Designing a minibinder against Mediator subunit 6

The target is Mediator of RNA polymerase II transcription subunit 6, from Bilateria.

Target sequence: MAAVDIRDNLLGISWVDSSWIPILNSGSVLDYFSERSNPFYDRTCNNEVVKMQRLTLEHLNQMVGVEYILLHAQEPILFIIRKQQRQSPTQVIPLADYYIIAGVIYQAPDLGSVINSRVVSVLTFFKH

Starting binder sequence: SSMEEKEARMRELEAVARELGKENGPELAFFLRPVVRELREVQREEGENNAELLRQLVEVFETALRVVEREARKAEAEAAAQ

This is the structural model for those sequences.
């Protein structure tokens, strides 16, 4: 269910395709994020290049450009995806973070990245 | 104990939320409020399914939200007093 009321979501939009919800996991969530109707997905990103060339996602670190990575997974409810500009195998510039909560995708504000890191740290501890 | 470790991680989250809330409380509250709302809706819909996971997610995000909102209210009160 897509939310269209700017007062009801993080930056005025959110996106969902409910048909994916039963099959979301760490292995499928980046494919979900790549759906054509998802406004947060840049179709010129290197993830599309990797897919077209039938390469694995680890090849992203050998490319320069925009990429999406799975930053954290708390299956089946929460996923965090990071959009970033890669400069080299070891150097990236974070561009945006996205929360996927029960399949609904929200964009985090830029200032929220520090809170995201601490949230991930807490949630990682709970998993153990 | 794992309770002590959980408490330590929550204290670290609260410290970061407090620091960020002093400068950006309203924006962060605007971000966190709908996240908490959606998690609670999922929690209600799921019932006992995934209940512990959902309890933990709600606890973490609600804590961050409460701290950020408290800092936003402090900043508003200080501005009004000047």
């Amino acid at each position: 269910m897509a939310a269209v009321d700017i007062r009801d979501n993080l930056l005025g939009i959110s996106w969902v395709d409910s048909s994916w919800i039963p099959i979301l996991n760490s292995g499928s969530v980046l494919d979900y994020f790549s759906e054509r109707s998802n406004p947060f997905y840049d179709r010129t990103c290197n993830n599309e290049v990797v897919k077209m060339q039938r390469l694995t996602l680890e090849h992203l670190n050998q490319m320069v450009g925009v990429e999406y990575i799975l930053l954290h997974a708390q299956e089946p409810i929460l996923f965090i995806i990071r959009k970033q500009q890669r400069q080299s195998p070891t150097q990236v510039i974070p561009l945006a973070d996205y929360y996927i909560i029960a399949g609904v995708i929200y964009q985090a504000p830029d200032l929220g990245s520090v809170i995201n890191s601490r949230v991930v740290s807490v949630l990682t501890f709970f998993k153990h | 104990s794992s309770m002590e470790e959980k408490e330590a991680r929550m204290r670290e989250l609260e410290a970061v939320a407090r620091e960020l809330g002093k400068e950006n409380g309203p924006e962060l509250a605007f971000f966190l409020r709908p996240v908490v709302r959606e998690l609670r809706e999922v929690q209600r819909e799921e019932g006992e399914n995934n209940a512990e996971l959902l309890r933990q997610l709600v606890e973490v995000f609600e804590t961050a939200l409460r701290v950020v909102e408290r800092e936003a209210r402090k900043a508003e009160a200080e501005a009004a007093a000047q």

All structures and changes in binding described here come from computation, and none has been measured.

Variant 1. Problem: The starting design is the first baseline, and it has no reliably predicted position on the target. Binder L32, in helix 2, therefore has no known partners. What does L32V do? Solution: The variant ranks lower, and its placement is just as uncertain. Valine is smaller than leucine and less comfortable in a helix, so it may weaken the binder's own fold, but no contacts are available to support that reading. The baseline stays.

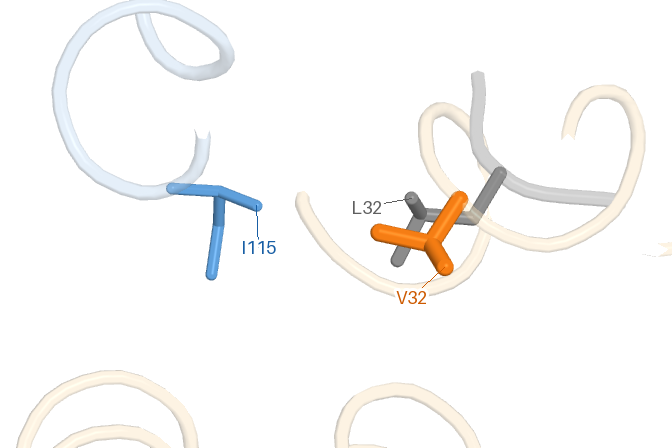
L32V near target I115, with the old side chain in gray, the new one in orange and target residues in blue. The close-ups each come from a single predicted structure, whose polar contacts are dashed; only those that persist from model to model count as bonds in the text.

Variant 2. Problem: Binder V68 lies in helix 3, also without an assignable target contact. How does the design respond to V68K, which puts a long, positively charged side chain in place of a small hydrophobic one? Solution: It ranks worse and still finds no dependable docking position. If the valine helps hold the helices together, a charge there would be costly, though that is conjecture. The change is dropped.

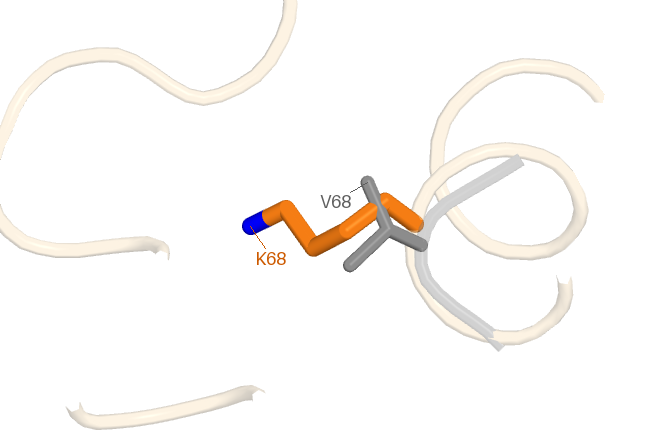
V68K, with the old binder superimposed on the new pose and no target residue near enough to show.

Variant 3. Problem: E5N+L28R removes a negative charge from binder helix 1 and replaces a leucine in helix 2 with a positive charge. Neither old residue has an established partner. Which way does the pair move the design? Solution: Computed binding goes down, and the position on the target remains unresolved. Contacts offer no explanation, and the loss cannot be assigned to either change alone. Neither is kept.

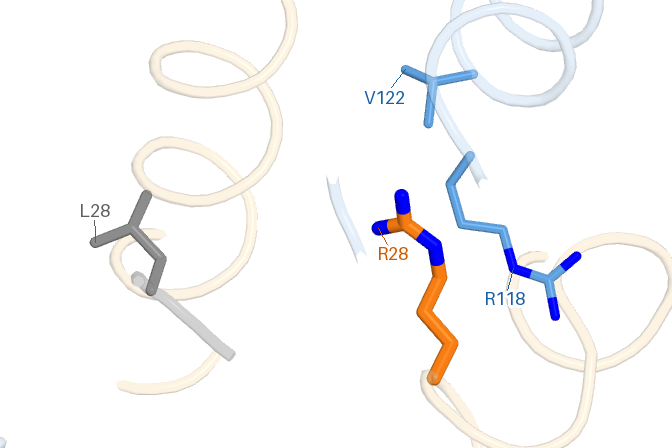
L28R near target R118 and V122, with the old binder superimposed on the new pose.

Variant 4. Problem: What binder K6 touches from helix 1 is likewise unknown. What follows from K6F, an exchange of a flexible, charged side chain for an aromatic ring? Solution: This variant ranks lower than the baseline, again without a trustworthy placement. A ring can bury plenty of surface when it meets a matching patch, but nothing here shows that it does. Lysine stays.

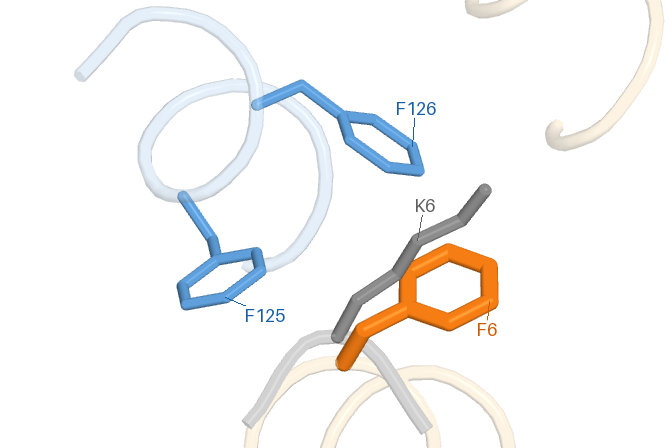
K6F with target F125 and F126.

Variant 5. Problem: Binder F61 is a large hydrophobic residue in helix 3, with no target partner that can be named. How does F61R fare? Solution: The design is predicted to bind more weakly, and its docking stays uncertain. Phenylalanine suits burial, whether in a core or at an interface, whereas arginine needs water or polar partners. That mismatch is a plausible cause, although an unconfirmed one. The change is discarded.

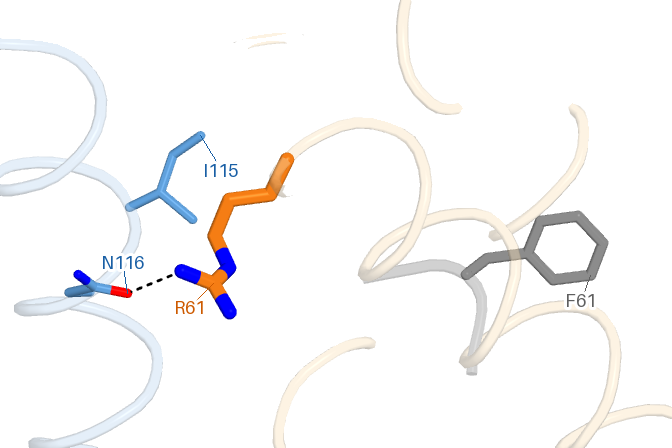
F61R near target I115 and N116, with the old binder superimposed on the new pose.

Variant 6. Problem: Back at binder L32 in helix 2, whose contacts are undetermined, what happens with the negative charge of L32E? Solution: The variant ranks worse, with no reliable complex to inspect. Glutamate is generally at ease in a helix, so helix preference alone is unlikely to explain both results at this position. Valine and glutamate each give up some of leucine's hydrophobic bulk, which may be the shared cost. The baseline is still the starting design.

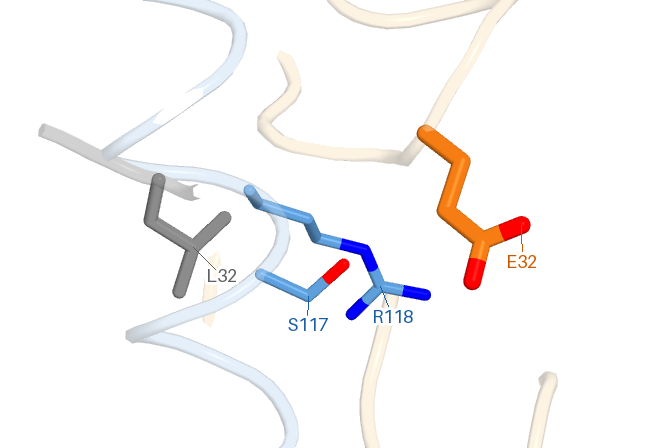
L32E near target S117 and R118, with the old binder superimposed on the new pose.

Variant 7. Problem: P34R+Q56D replaces a proline in binder helix 2 and a glutamine in helix 3, neither with a known target contact. What comes of changing both? Solution: Computed binding goes up sharply, and the binder now takes a defined position. Binder R34 lies against target Y106, and binder D56 against target F126. Proline lacks the backbone NH needed for regular helical hydrogen bonding, so replacing it may steady helix 2, while arginine's flat end suits an aromatic neighbor. Aspartate has no obvious chemical preference for phenylalanine, but the changes arrive together and neither can claim the gain. Both enter the baseline.

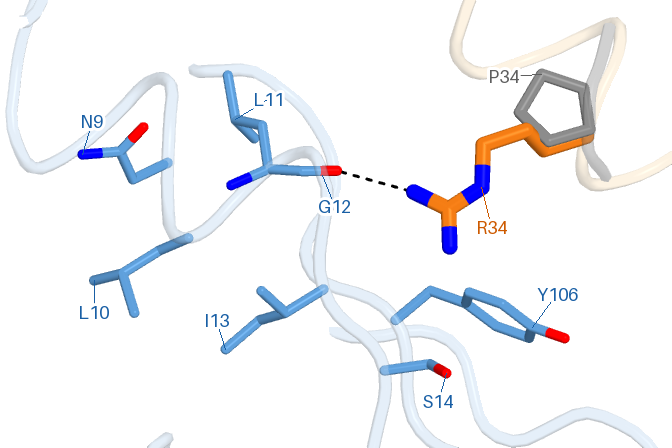
P34R with target N9, L10, L11, G12, I13, S14 and Y106.

Variant 8. Problem: Binder V35, next along helix 2, touches target I101. V35L keeps the side chain hydrophobic and makes it one carbon larger. How much does that matter, and in which direction? Solution: The variant is predicted to bind much more tightly. Binder L35 meets I101 and also reaches Y99 and Y106, all on target strands. Leucine probably fills this hydrophobic patch more fully, and it favors a helix more than valine does. The gain comes even though binder L28, L57 and F61 lose touch with target I115, Q74 and L78, respectively. V35L is carried forward.

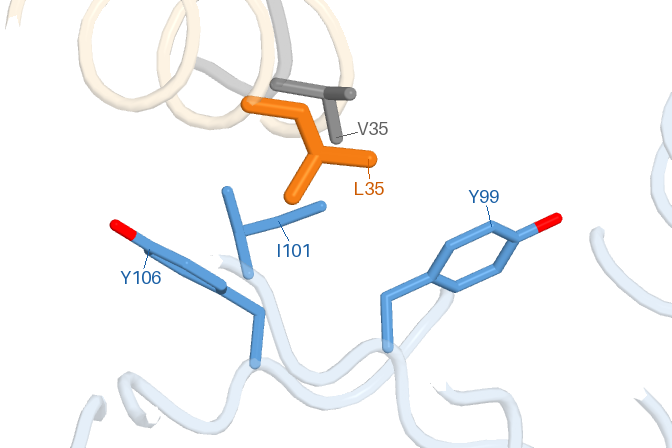
V35L with target Y99, I101 and Y106.

Variant 9. Problem: Binder E27, early in helix 2, rests against target L11 and P109, both nonpolar. What is the effect of the aromatic side chain in E27Y? Solution: Computed binding goes down. The tyrosine contacts target I6 and R7 instead of the former partners, and binder L20 loses its contact with target I115. The rigid ring may fit poorly beside L11 and P109, and its new neighbors apparently do not make up the difference. Glutamate is retained.

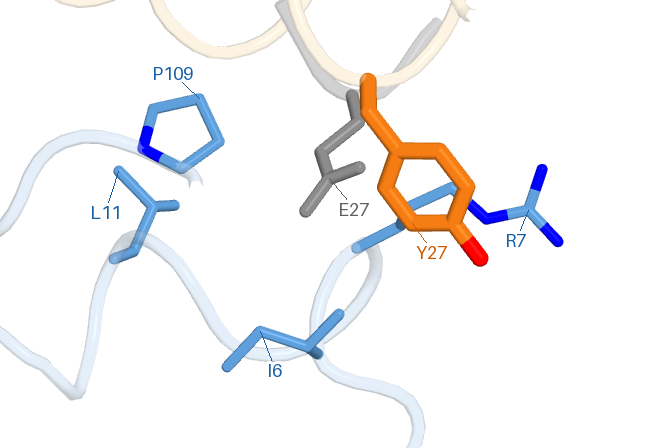
E27Y with target I6, R7, L11 and P109.

Variant 10. Problem: Binder E38 in helix 2 touches target I101, V104 and Y106, and forms a hydrogen bond with that tyrosine. What happens when E38R reverses its charge? Solution: The design ranks far higher. Binder R38 keeps the same neighbors but gives up the hydrogen bond to Y106, bonding instead to the backbone of target I101 and A102. The likely advantage is that arginine can lay its long stem across nonpolar side chains while donating hydrogen bonds to backbone carbonyls, which a charged glutamate cannot do. E38R joins the baseline.

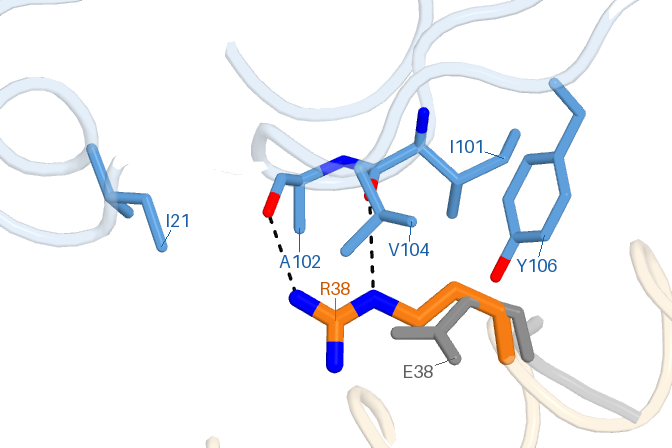
E38R with target I21, I101, A102, V104 and Y106.

Variant 11. Problem: In helix 1, binder R9 leans on target F125. R9K preserves the positive charge with a smaller end group. Does the distinction register? Solution: The variant ranks about the same. Binder K9 leaves F125, hydrogen bonds to target S121 and touches V122. The two ways of meeting this target helix seem to be of similar worth, so an added hydrogen bond is not automatically a net gain. The baseline keeps arginine.

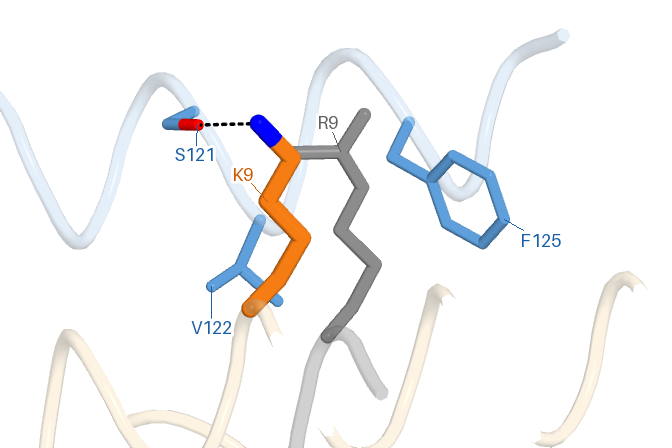
R9K with target S121, V122 and F125.

Variant 12. Problem: Binder N50 sits in the loop before helix 3 and touches target P76. What does the larger side chain of N50Y bring? Solution: Computed binding is essentially unchanged. The tyrosine stays with P76 and extends to target I77. A ring is a reasonable partner for these nonpolar residues, but the added contact may be too exposed to count for much. The change is not adopted.

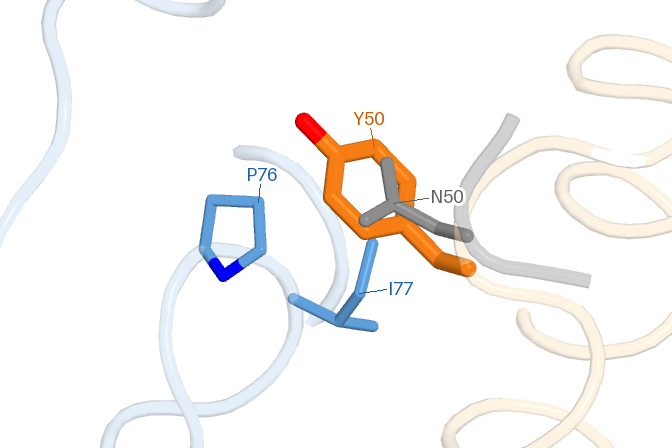
N50Y with target P76 and I77.

Variant 13. Problem: Binder S1, at the very start of the chain, has no lasting contact with the target. How does S1P compare? Solution: It ranks roughly level with the baseline. The proline touches target F125, while binder E27 loses contact with target L11. At the terminus proline has no preceding helical turn to disrupt, which may be why it is tolerated, and the gained and lost contacts may offset each other. Serine remains.

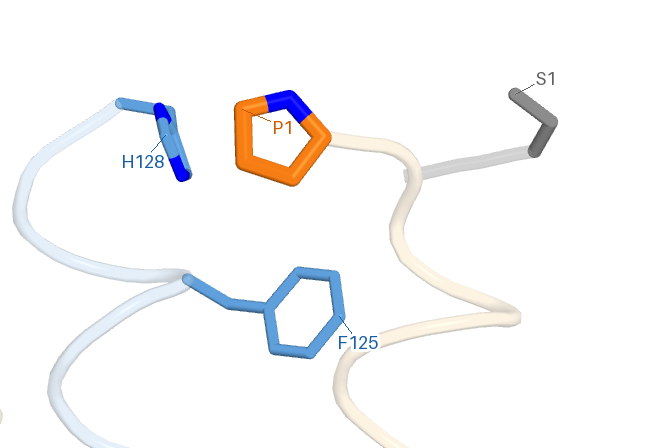
S1P near target F125 and H128, with the old binder superimposed on the new pose.

Variant 14. Problem: Binder E27 in helix 2 still lies against target L11 and P109. What if the change is E27I, a branched, nonpolar replacement? Solution: The ranking hardly moves. Isoleucine holds the same partners; elsewhere, binder L35 regains a contact with target I101 that the baseline has since lost, and binder F31 loses one with target Y106. Glutamate and isoleucine both stay on L11 and P109 and rank alike, while tyrosine leaves them and ranks lower. Fit therefore seems more important here than charge. The baseline is unaltered.

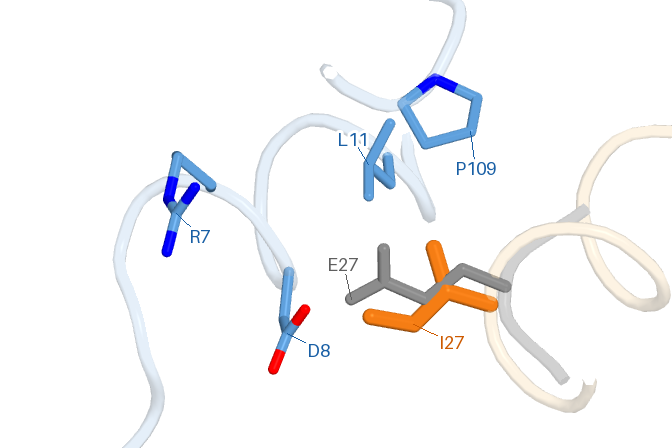
E27I with target R7, D8, L11 and P109.

Variant 15. Problem: Binder S2, at the beginning of helix 1, only grazes target F125. S2T adds a methyl group and keeps the hydroxyl. What results? Solution: Computed binding stays about where it was. Threonine makes no persistent target contact, which suggests that the serine's faint one contributes little. The change is left out.

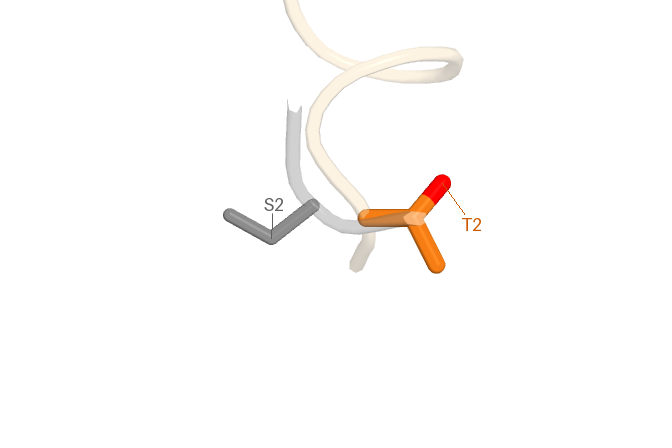
S2T, with the old binder superimposed on the new pose and no target residue within drawing range.

Variant 16. Problem: R9K+E76A combines the change at binder R9, which touches target F125 from helix 1, with one at binder E76, which has no regular target contact from helix 3. How does the combination rank? Solution: It is about even with the baseline. Binder K9 again hydrogen bonds to target S121 and touches V122, binder A76 stays clear of the target, and binder L13 loses its contact with V122. Since R9K alone is also neutral, E76A appears to matter little. Neither is kept.

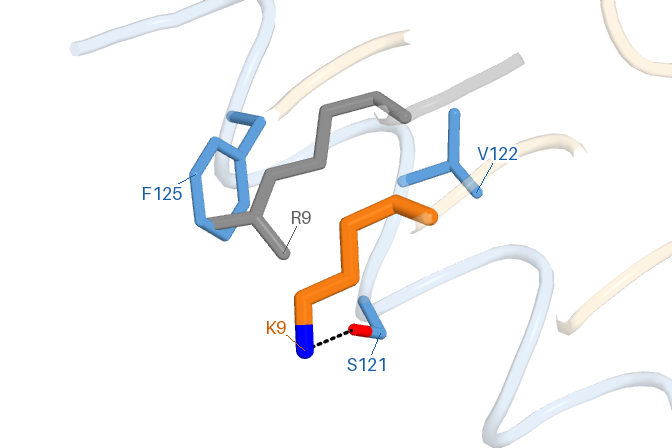
R9K, as part of R9K+E76A, with target S121, V122 and F125.

The best design is variant 10, which carries P34R+V35L+E38R+Q56D. It ranks far higher than the starting design, and its interface is predicted with confidence.

Final binder sequence: SSMEEKEARMRELEAVARELGKENGPELAFFLRRLVRRLREVQREEGENNAELLRDLVEVFETALRVVEREARKAEAEAAAQ

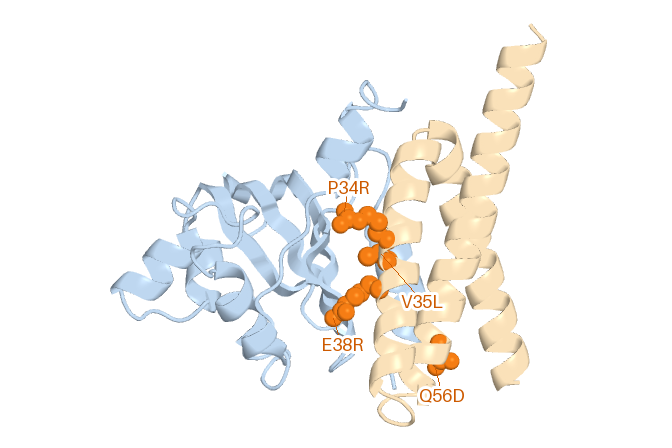
The whole final complex, with the target in pale blue, the binder in pale orange and the side chains that differ from the start as orange spheres.

What does this target want from a binder? The predictions favor a helix, here helix 2, laid across target Y99, I101, V104 and Y106. The clearest preferences are leucine at binder position 35, against the tyrosines, and arginine at 38, long enough to cross the patch and bond to the backbone of target I101 and A102. Binder R34, introduced together with D56, touches target Y106 and G12 and hydrogen bonds to S14 and the backbone of L11. Nearby, the aromatic binder F31 spans target Y99 and Y106 through P109, while binder L39 and V42 cover target I101 and A102.

The flanking helices supply mostly nonpolar contacts, few of them tested individually. In helix 3, binder L53, L54 and L57 meet target I77, binder V60 meets L123 and F126, and binder F61 meets Y99. In helix 1, binder L13 touches target V122, and the long side chains of binder E5, K6 and R9 rest on target F125 and F126.

The predictions argue against tyrosine at binder position 27, and against returning to valine at 35, glutamate at 38 or the original P34 and Q56 pair. More tentatively, since those variants have no reliable placement, they favor keeping binder K6 and the hydrophobic L32, F61 and V68, and avoiding E5N+L28R. The changes tried at binder positions 1, 2, 9, 50 and 76 make little difference; the large computed gains come with side chains that fit the patch around target Y106 and reach the backbone beside it.